The starting design is a 65-residue minibinder directed at a PAS domain-containing protein from an Alphaproteobacteria bacterium. All structures and binding effects described here are computed predictions, not measurements.

Target sequence: MQTGILETPAILKERRLTNRVQKSWSDCADGGLPSWDDIQELDLGADWRSCFAVDLSLSDKFPYFIFLGENLSRLALTYLSDRAHRELTPVDLAVAKMDEAALSRAPVFHGNMLRLPGKRNILFRSVVLPLSENGEDVTHIFGAASGKGA

Starting design: MKIRFINFDGSEEEKEILREKIRDLIKEIGDDNIDDADVQVFRVSKNEYLVIIFYKGEQYYFHIQ

Here is the predicted structure of the unmutated complex.
């Protein structure tokens, strides 16, 4: 007899975070794209520590964060080797689909495997969500990401 | 070089110390042309920082502690 309760693996917990954040973004959107101000009013509790926001209007080919949750910055530090100057980090992977989200004006979910030298792989998942400050252009990206050692 | 401190509640003295360290990091990366660098600084915990440097088409991450 099945007990009727199934444990979710760590991978499903990560997708659940991204689904929670996407839902909150969608509720805030009300048929259009929310602004960063709209997003900042959300009550995401502890999930904020796994969120990020990027200002696309800064004319540069790299993400300019206006917010980066401490879970993500700490995870990036964990992935830094001695002088890991050009390696992809969890922060890079979290925002990897920004251009796709901006172009499609829709949520984009993304997953990847992160490898630490001599350590377990981490399955990392993210969602990127377009924002608009003027109701017309995608001016910002909001999102969330997390990963755990498998 | 532009250095942005993101959600950073530290003192101006703390920021100045970090600016000096960041200039040294950029020199370590390359050819001392810091005018092309864009930098973001995040405070992770007391005296622990993530630094992201965008320089000559590349992204560099540093742990300052």
């Amino acid at each position: 007899m099945q007990t009727g309760i199934l444990e979710t693996p760590a991978i499903l917990k990560e997708r659940r975070l991204t689904n929670r954040v996407q839902k909150s973004w969608s509720d805030c959107a009300d048929g259009g794209l929310p602004s960063w101000d709209d997003i900042q009013e959300l009550d995401l509790g502890a999930d904020w520590r796994s969120c990020f926001a990027v200002d696309l209007s800064l004319s540069d080919k790299f993400p300019y964060f206006i917010f980066l949750g401490e879970n993500l910055s700490r995870l990036a530090l964990t992935y830094l080797s001695d002088r890991a100057h050009r390696e992809l980090t969890p922060v890079d992977l979290a925002v990897a689909k920004m251009d796709e989200a901006a172009l499609s004006r829709a949520p984009v979910f993304h997953g990847n495997m992160l490898r630490l030298p001599g350590k377990r792989n981490i399955l990392f998942r993210s969602v990127v969500l377009p924002l608009s400050e003027n109701g017309e252009d995608v001016t910002h990206i909001f999102g969330a990401a997390s990963g755990k050692g498998a | 070089m532009k250095i942005r401190f993101i959600n950073f509640d530290g003192s101006e003295e703390e920021k100045e110390i970090l600016r000096e360290k960041i200039r040294d990091l950029i020199k370590e990366i390359g050819d001392d042309n810091i005018d092309d660098a864009d930098v973001q600084v995040f405070r992770v915990s007391k005296n622990e920082y993530l630094v992201i440097i965008f320089y000559k088409g590349e992204q560099y991450y540093f742990h300052i502690q």

The binder presents a β-sheet to the target. Its strand 2 residues D38, Q40 and F42 meet the target's P63–F65 loop and L68, while V44, E48, L50 and H63 gather at the target helix bearing S73 and L77. On strand 4, binder Q59 and Y61 hydrogen-bond to target D92. Binder loop residues I6 and N7 rest on target I66 and F67, and E28 in helix 1 pairs with target R83. Each variant is compared with its parent, the best design up to that point.

## Variant 1: I6->V

Binder loop residue I6 rests against target I66. The I6->V variant is predicted to be a stronger binder than the starting design and becomes the parent. V6 contacts target F65, I66 and F67. Valine keeps the branched, nonpolar character of isoleucine with one carbon fewer, which may let the loop settle closer to this hydrophobic stretch.

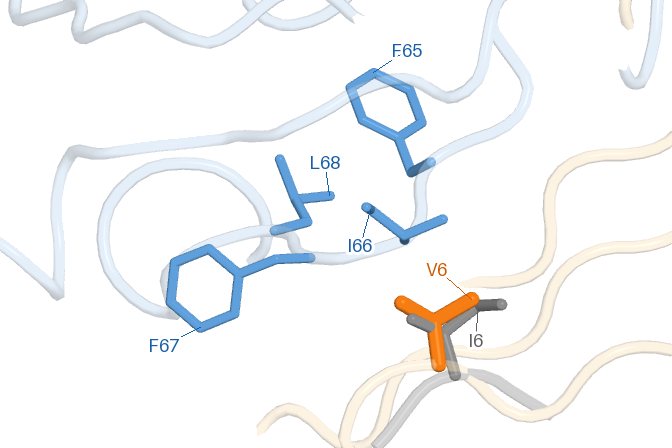
I6->V near target F65, I66, F67 and L68, with the old side chain in gray, the new one in orange and target residues in blue. Only one of the repeated predictions is pictured each time, with dashes for its possible hydrogen bonds; the description keeps to bonds found in a majority of the models.

## Variant 2: E28->F/I52->L

Binder E28 forms a salt bridge with target R83, and I52 on strand 3 grazes target F65. E28->F/I52->L is predicted to be neutral for binding, so the parent stays. F28 makes no lasting contact, whereas L52 packs against target F62 and F65. Binder E58 gains contact with target R86, and Q59 loses a backbone hydrogen bond to target H85. Added packing may offset the lost salt bridge, or neither may matter much.

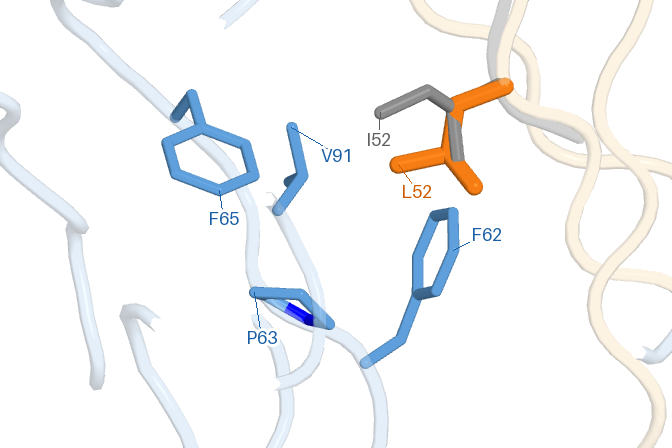
I52->L with target F62, P63, F65 and V91.

## Variant 3: E28->H/V44->H/E58->Q/Y60->E

Binder E28 pairs with target R83, and V44 lies against target S73, R74 and L77, hydrogen-bonding to R74 through its backbone. On strand 4, E58 brushes target F62 and Y60 contacts target H85. The predicted result is a large loss of binding, and the parent is retained. The variant cannot be placed reliably on the target. A bulkier, polar histidine may fit poorly in the site of V44, but its effect cannot be separated from the others.

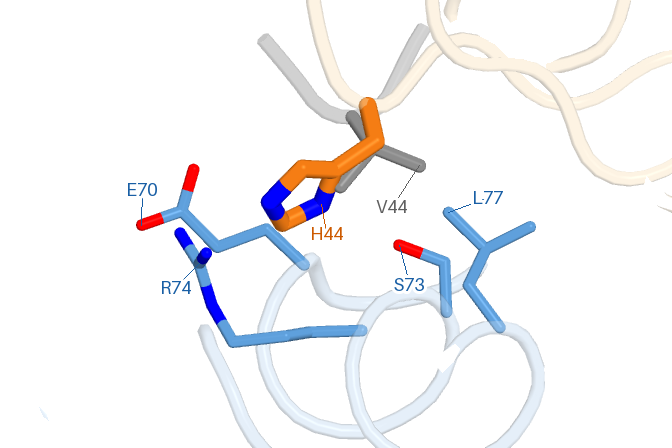
V44->H with target E70, S73, R74 and L77.

## Variant 4: Y60->R

Binder Y60 leans on target H85. Y60->R renders the binder neither more nor less potent in the prediction and is not adopted. R60 lies against target R86, bringing like charges together, while binder Q40 and Q59 lose hydrogen bonds to target P63 and H85, respectively. These changes do not explain the tolerance, although solvent could screen the charges of two flexible arginines.

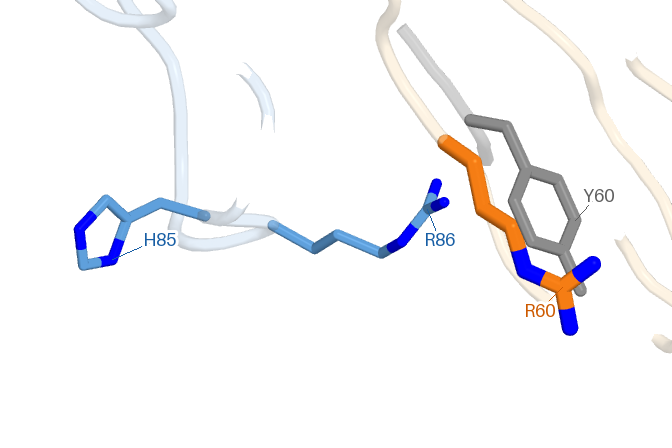
Y60->R with target H85 and R86.

## Variant 5: L25->P/Q40->E/F42->E/Y61->I

Binder L25 in helix 1 only skims target R83. Q40 hydrogen-bonds to the backbone of target P63 and F65 and contacts Y64, F42 covers target F65 and L68, and Y61 meets target L80, T89 and D92, hydrogen-bonding to the last. This binder is predicted to stick far worse than the parent and is dropped. No dependable bound arrangement emerges. Plausible causes include a proline within a helix, a carboxylate on a hydrophobic patch, and the removal of hydrogen-bond donors at positions 40 and 61.

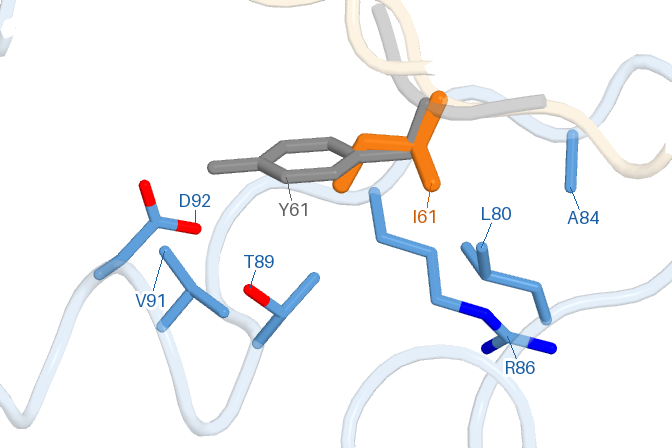
Y61->I, with the variant laid onto the parent's pose, near target L80, T89, V91 and D92.

## Variant 6: R4->Q/Q40->R

Binder R4 on strand 1 and Q40 both contact target Y64, and Q40 also hydrogen-bonds to the backbone of target P63 and F65. R4->Q/Q40->R is predicted to be detrimental to binding, and the parent stands. Q4 hardly reaches Y64, while R40 keeps that contact but loses the hydrogen bonds. Binder V6 also parts from target F65 and I66, and Q59 loses its bond to target H85. Arginine may be too long to address the backbone as glutamine does, though either replacement could contribute.

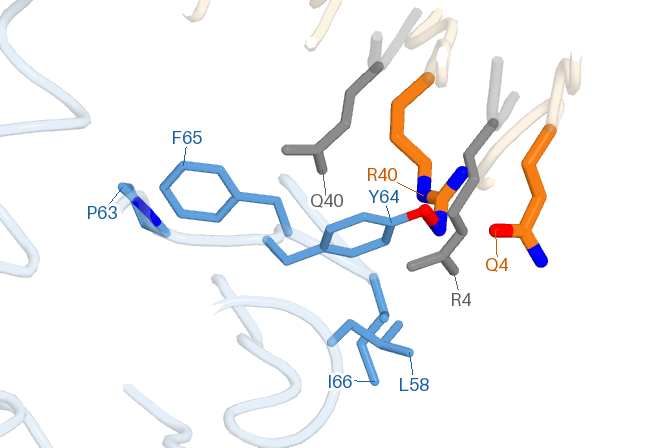
R4->Q/Q40->R with target P63, Y64, F65 and I66.

## Variant 7: Q59->K/H63->E

On strand 4, binder Q59 contacts target F62 and makes a backbone hydrogen bond to target H85, while H63 rests on target L77. The Q59->K/H63->E variant is the stronger predicted binder and becomes the new parent. K59 forms a salt bridge with target D92, and E63 keeps the L77 contact. Binder E58 now pairs with target R86, and Y60 shifts from target H85 to R86. Better charge complementarity is a likely explanation, though neither replacement is tested alone.

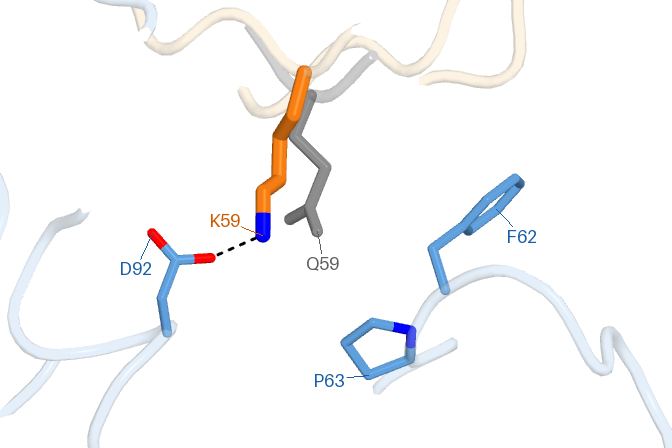
Q59->K with target F62, P63 and D92.

## Variant 8: R43->F

Binder R43 on strand 2 makes only marginal contact with target S73. R43->F is computed to be neutral for binding, leaving the parent unchanged. F43 is just as peripheral. Side chains alternate sides along a strand, so this one probably points away from the surface engaged by binder F42 and V44.

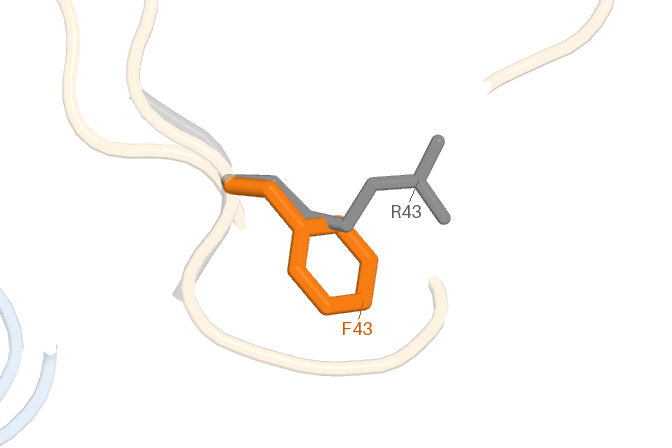
R43->F, with no target residue close enough to be drawn.

## Variant 9: V44->I/E58->K/Y60->F/E63->L

Binder V44 contacts target S73, R74 and L77, with a backbone hydrogen bond to R74. E58 pairs with target R86, Y60 lies against that same arginine, and E63 touches target L77. The computed result is a large loss of binding relative to the parent, which is kept. I44 retains the packing but not the hydrogen bond, and K58 puts a positive charge beside R86. F60 contacts target H85, and L63 stays on target L77, which binder E48 no longer touches. Charge reversal and a disturbed strand edge may both contribute.

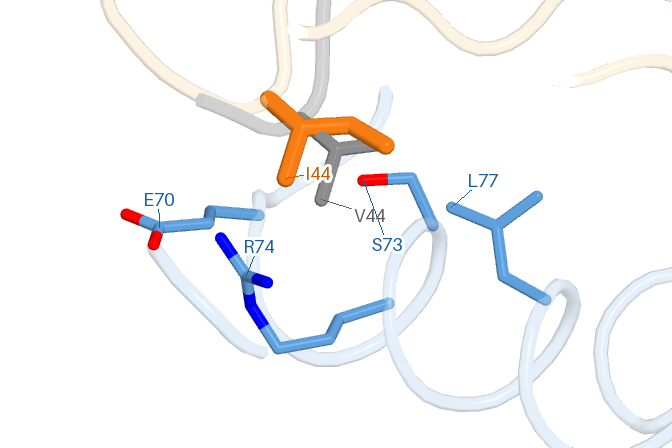
V44->I with target E70, S73, R74 and L77.

## Variant 10: R43->F/K46->P

Binder R43 grazes target S73, and loop residue K46 has no persistent contact. R43->F/K46->P leaves predicted potency about the same and is not carried forward. F43 remains marginal and P46 stays off the target. The loop appears to accommodate proline without disturbing the neighboring strands.

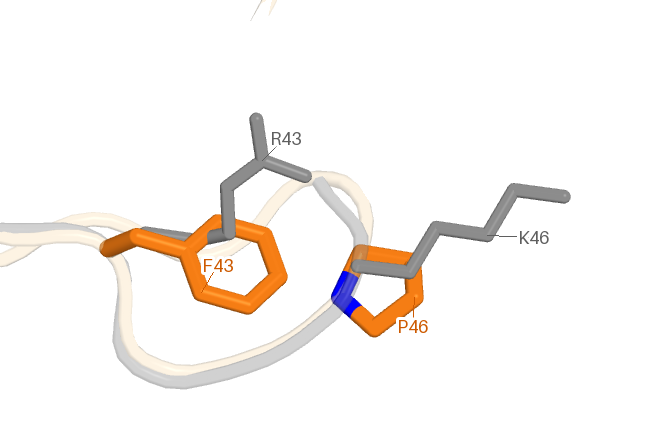
R43->F/K46->P, with no target residue near enough to be shown.

## Variant 11: V6->D

Binder V6 sits against target F65, I66 and F67. The binder bearing V6->D is predicted to stick worse than the parent and is set aside. D6 instead contacts and hydrogen-bonds to target Y64. Neighboring binder N7 loses both its contact with target F67 and its hydrogen bond to the backbone of target L68. The carboxylate seems to favor a polar partner, drawing the loop off the nonpolar surface that isoleucine and valine can occupy.

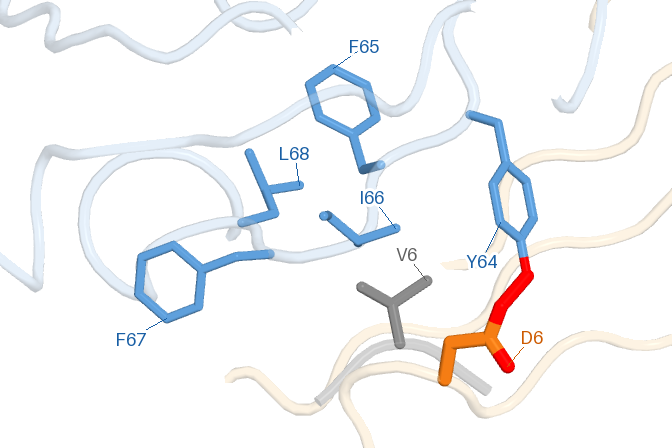
V6->D with target Y64, F65, I66, F67 and L68.

## Variant 12: D38->N/R43->F

Binder D38 contacts and hydrogen-bonds to target Y64, while R43 skims target S73. D38->N/R43->F is expected to be detrimental to binding, so the parent remains. N38 scarcely touches Y64, F43 stays marginal, and the salt bridge from binder E58 to target R86 disappears. Because R43->F alone is neutral, D38->N is the likely cause. An amide is generally a weaker acceptor than a carboxylate for a tyrosine hydroxyl.

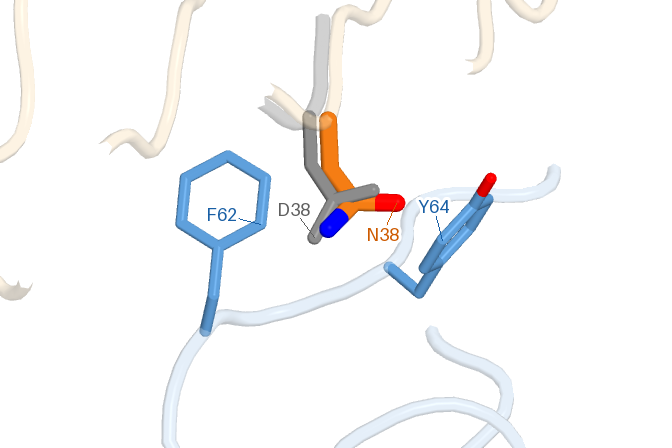
D38->N with target F62 and Y64.

## Variant 13: I52->V

In the current parent, binder I52 has no stable contact with the target. The I52->V variant is the weaker predicted binder and is not retained. V52 also makes no stable contact, and binder Y61 loses its packing against target D92. The effect is presumably indirect: a smaller side chain on strand 3 may give less support to Y61 on the adjacent strand.

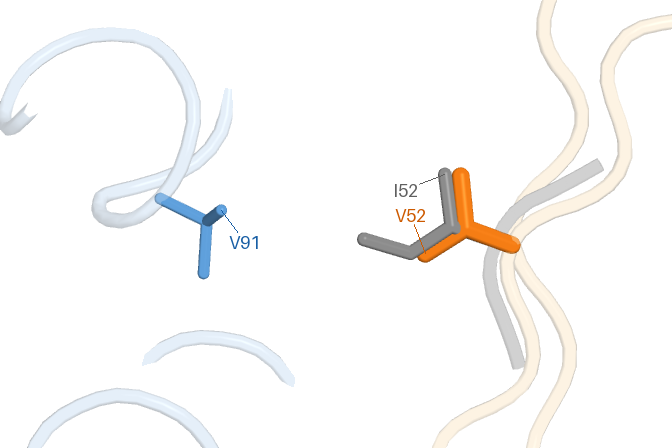
I52->V with target V91.

## Variant 14: F42->L

Binder F42 spans target F65 and L68. F42->L is predicted to be strongly unfavorable for binding, and the parent is kept. L42 contacts only L68. Binder Q40 and I52 gain contacts with target F62 and F65, respectively, but V44 loses its backbone bond to target R74 and E58 its salt bridge to target R86. Hydrophobicity alone appears insufficient here, and the broad aromatic ring may set how the whole sheet sits.

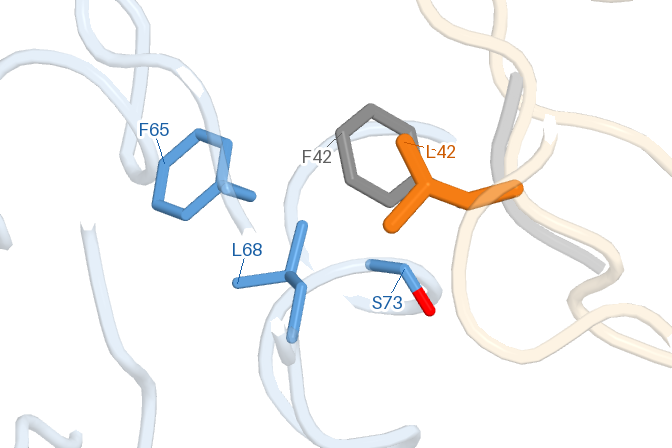
F42->L with target F65, L68 and S73.

## Variant 15: F54->K/K59->S

Binder F54 on strand 3 lies against target F62, and K59 pairs with target D92. The modelled result is a loss of binding relative to the parent, which stays in place. K54 still contacts F62, but S59 only brushes target H85, and the salt bridges to both target D92 and R86 are gone. Serine lacks the reach and charge of lysine, and losing the aromatic ring at position 54 may add to the cost.

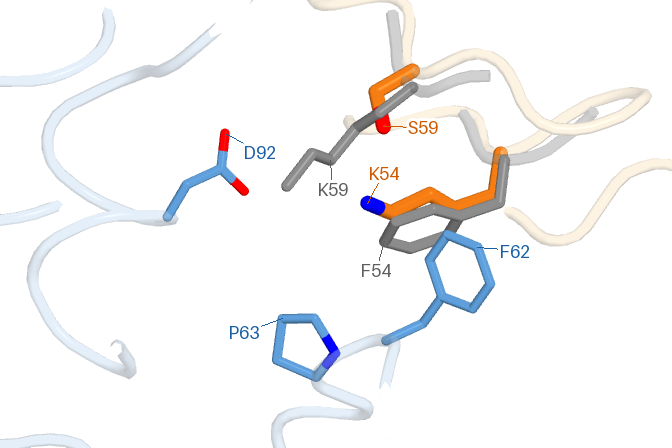
F54->K/K59->S with target F62, P63 and D92.

## Variant 16: N7->L/Q40->M/F42->W/E48->M

Binder N7 contacts target F67 and hydrogen-bonds to the backbone of L68. Q40 engages the target's P63–F65 loop, F42 covers target F65 and L68, and E48 touches target L77. Together, the replacements render the binder far less potent in the prediction and are discarded. No convincing complex is obtained. Leucine and methionine cannot reproduce the amide hydrogen bonds, and tryptophan may overfill the F42 site, but no single cause is established.

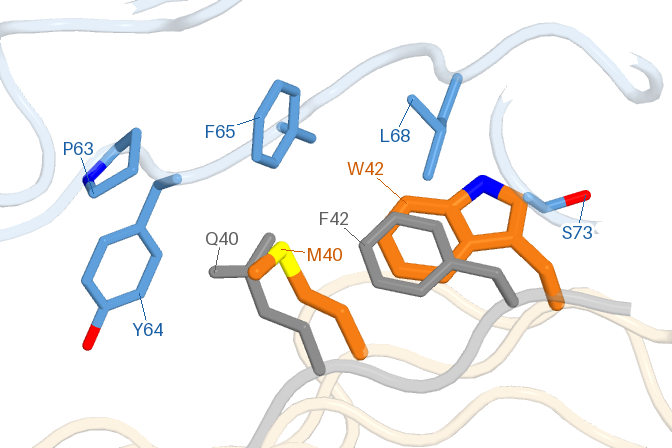
Q40->M/F42->W with target P63, Y64, F65, L68 and S73.

## Variant 17: V6->Q/N7->R/K59->R/E63->D

Binder V6 and N7 engage the target segment from F65 to L68, K59 pairs with target D92, and E63 contacts target L77. This binder is expected to stick far worse than the parent and is not kept. Its position on the target is uncertain. The replacements at 59 and 63 preserve charge, so the larger polar residues in the loop are the more obvious suspects, in keeping with V6->D, though this is not isolated.

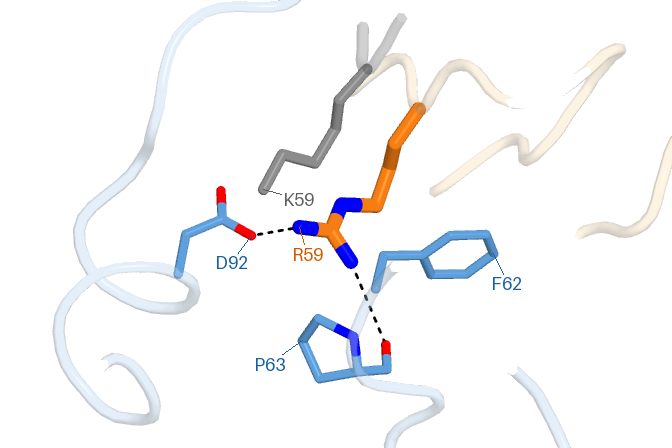
K59->R with target F62, P63 and D92.

## Variant 18: I34->P/R43->F/N47->G/I52->M

Binder loop residues I34 and N47 and strand residue I52 have no lasting target contacts, and R43 only grazes target S73. This combination is predicted to be beneficial for binding and becomes the parent. M52 reaches target F65, and F43 makes a backbone hydrogen bond to target S73, while P34 and G47 stay off the target. Flexible methionine may fill space that isoleucine leaves open, and proline and glycine may favor suitable loop shapes. R43->F is neutral alone, but the gain cannot be assigned to any one replacement.

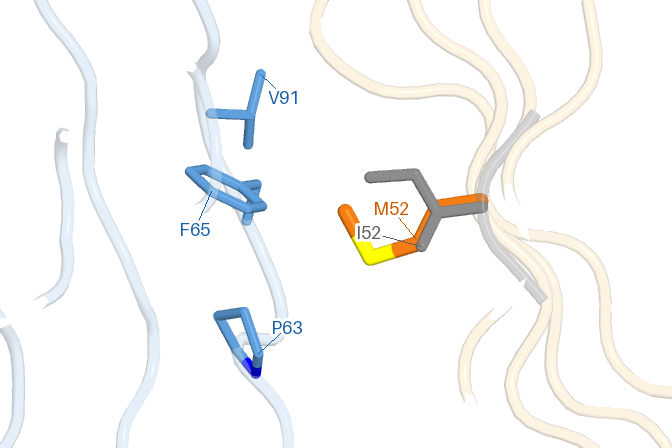
I52->M with target P63, F65 and V91.

## Variant 19: L25->V/F62->I

Binder L25 makes no steady contact, and the binder's own F62, on strand 4, lies against target R83 and A84. The L25->V/F62->I variant is the weaker predicted binder, so the parent is retained. I62 touches only A84, and V25 remains off the target. Losing a flat ring against the arginine may account for this, although valine could also destabilize helix 1.

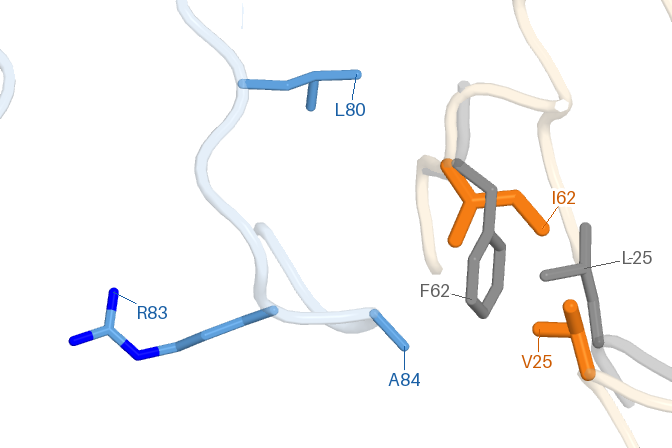
L25->V/F62->I with target L80, R83 and A84.

## The final design and the target's preferences

The best design is variant 18, which carries I6->V/I34->P/R43->F/N47->G/I52->M/Q59->K/H63->E. It is predicted to bind far better than the starting design, with a confidently modelled interface.

Final design: MKIRFVNFDGSEEEKEILREKIRDLIKEIGDDNPDDADVQVFFVSKGEYLVMIFYKGEKYYFEIQ

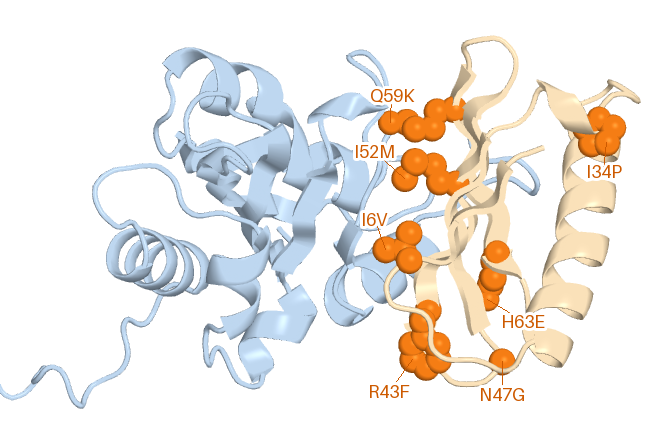
The whole final complex, with the target in pale blue, the binder in pale orange and side chains that differ from the start as orange spheres.

The predictions favor close nonpolar packing on the target's F65–L68 stretch. The clearest evidence, from single replacements, supports phenylalanine at binder position 42 and a small branched residue, valine, at position 6. Methionine at 52 adds contact with target F65 in the best design, whereas shortening isoleucine to valine there is unfavorable.

Around this patch, the predictions favor specific polar partners: binder D38 for the hydroxyl of target Y64, and the amides of N7 and Q40 for the target backbone. Binder V44 packs on the target's S73–L77 helix, with a backbone hydrogen bond to R74. On strand 4, the favored arrangement has K59 and Y61 engaging target D92 and an aromatic residue at 62 against target R83 and A84. Apart from D38, these preferences rest on combined replacements and are less certain. Binder positions 43, 46 and 60 tolerate the changes tried in variants 4, 8 and 10.

The predictions argue against shrinking binder F42, placing an acid at position 6 or removing the carboxylate at 38. More tentatively, they also disfavor replacing the amides at 7 and 40, enlarging V44, shortening K59, or putting a positive charge at 58 beside target R86.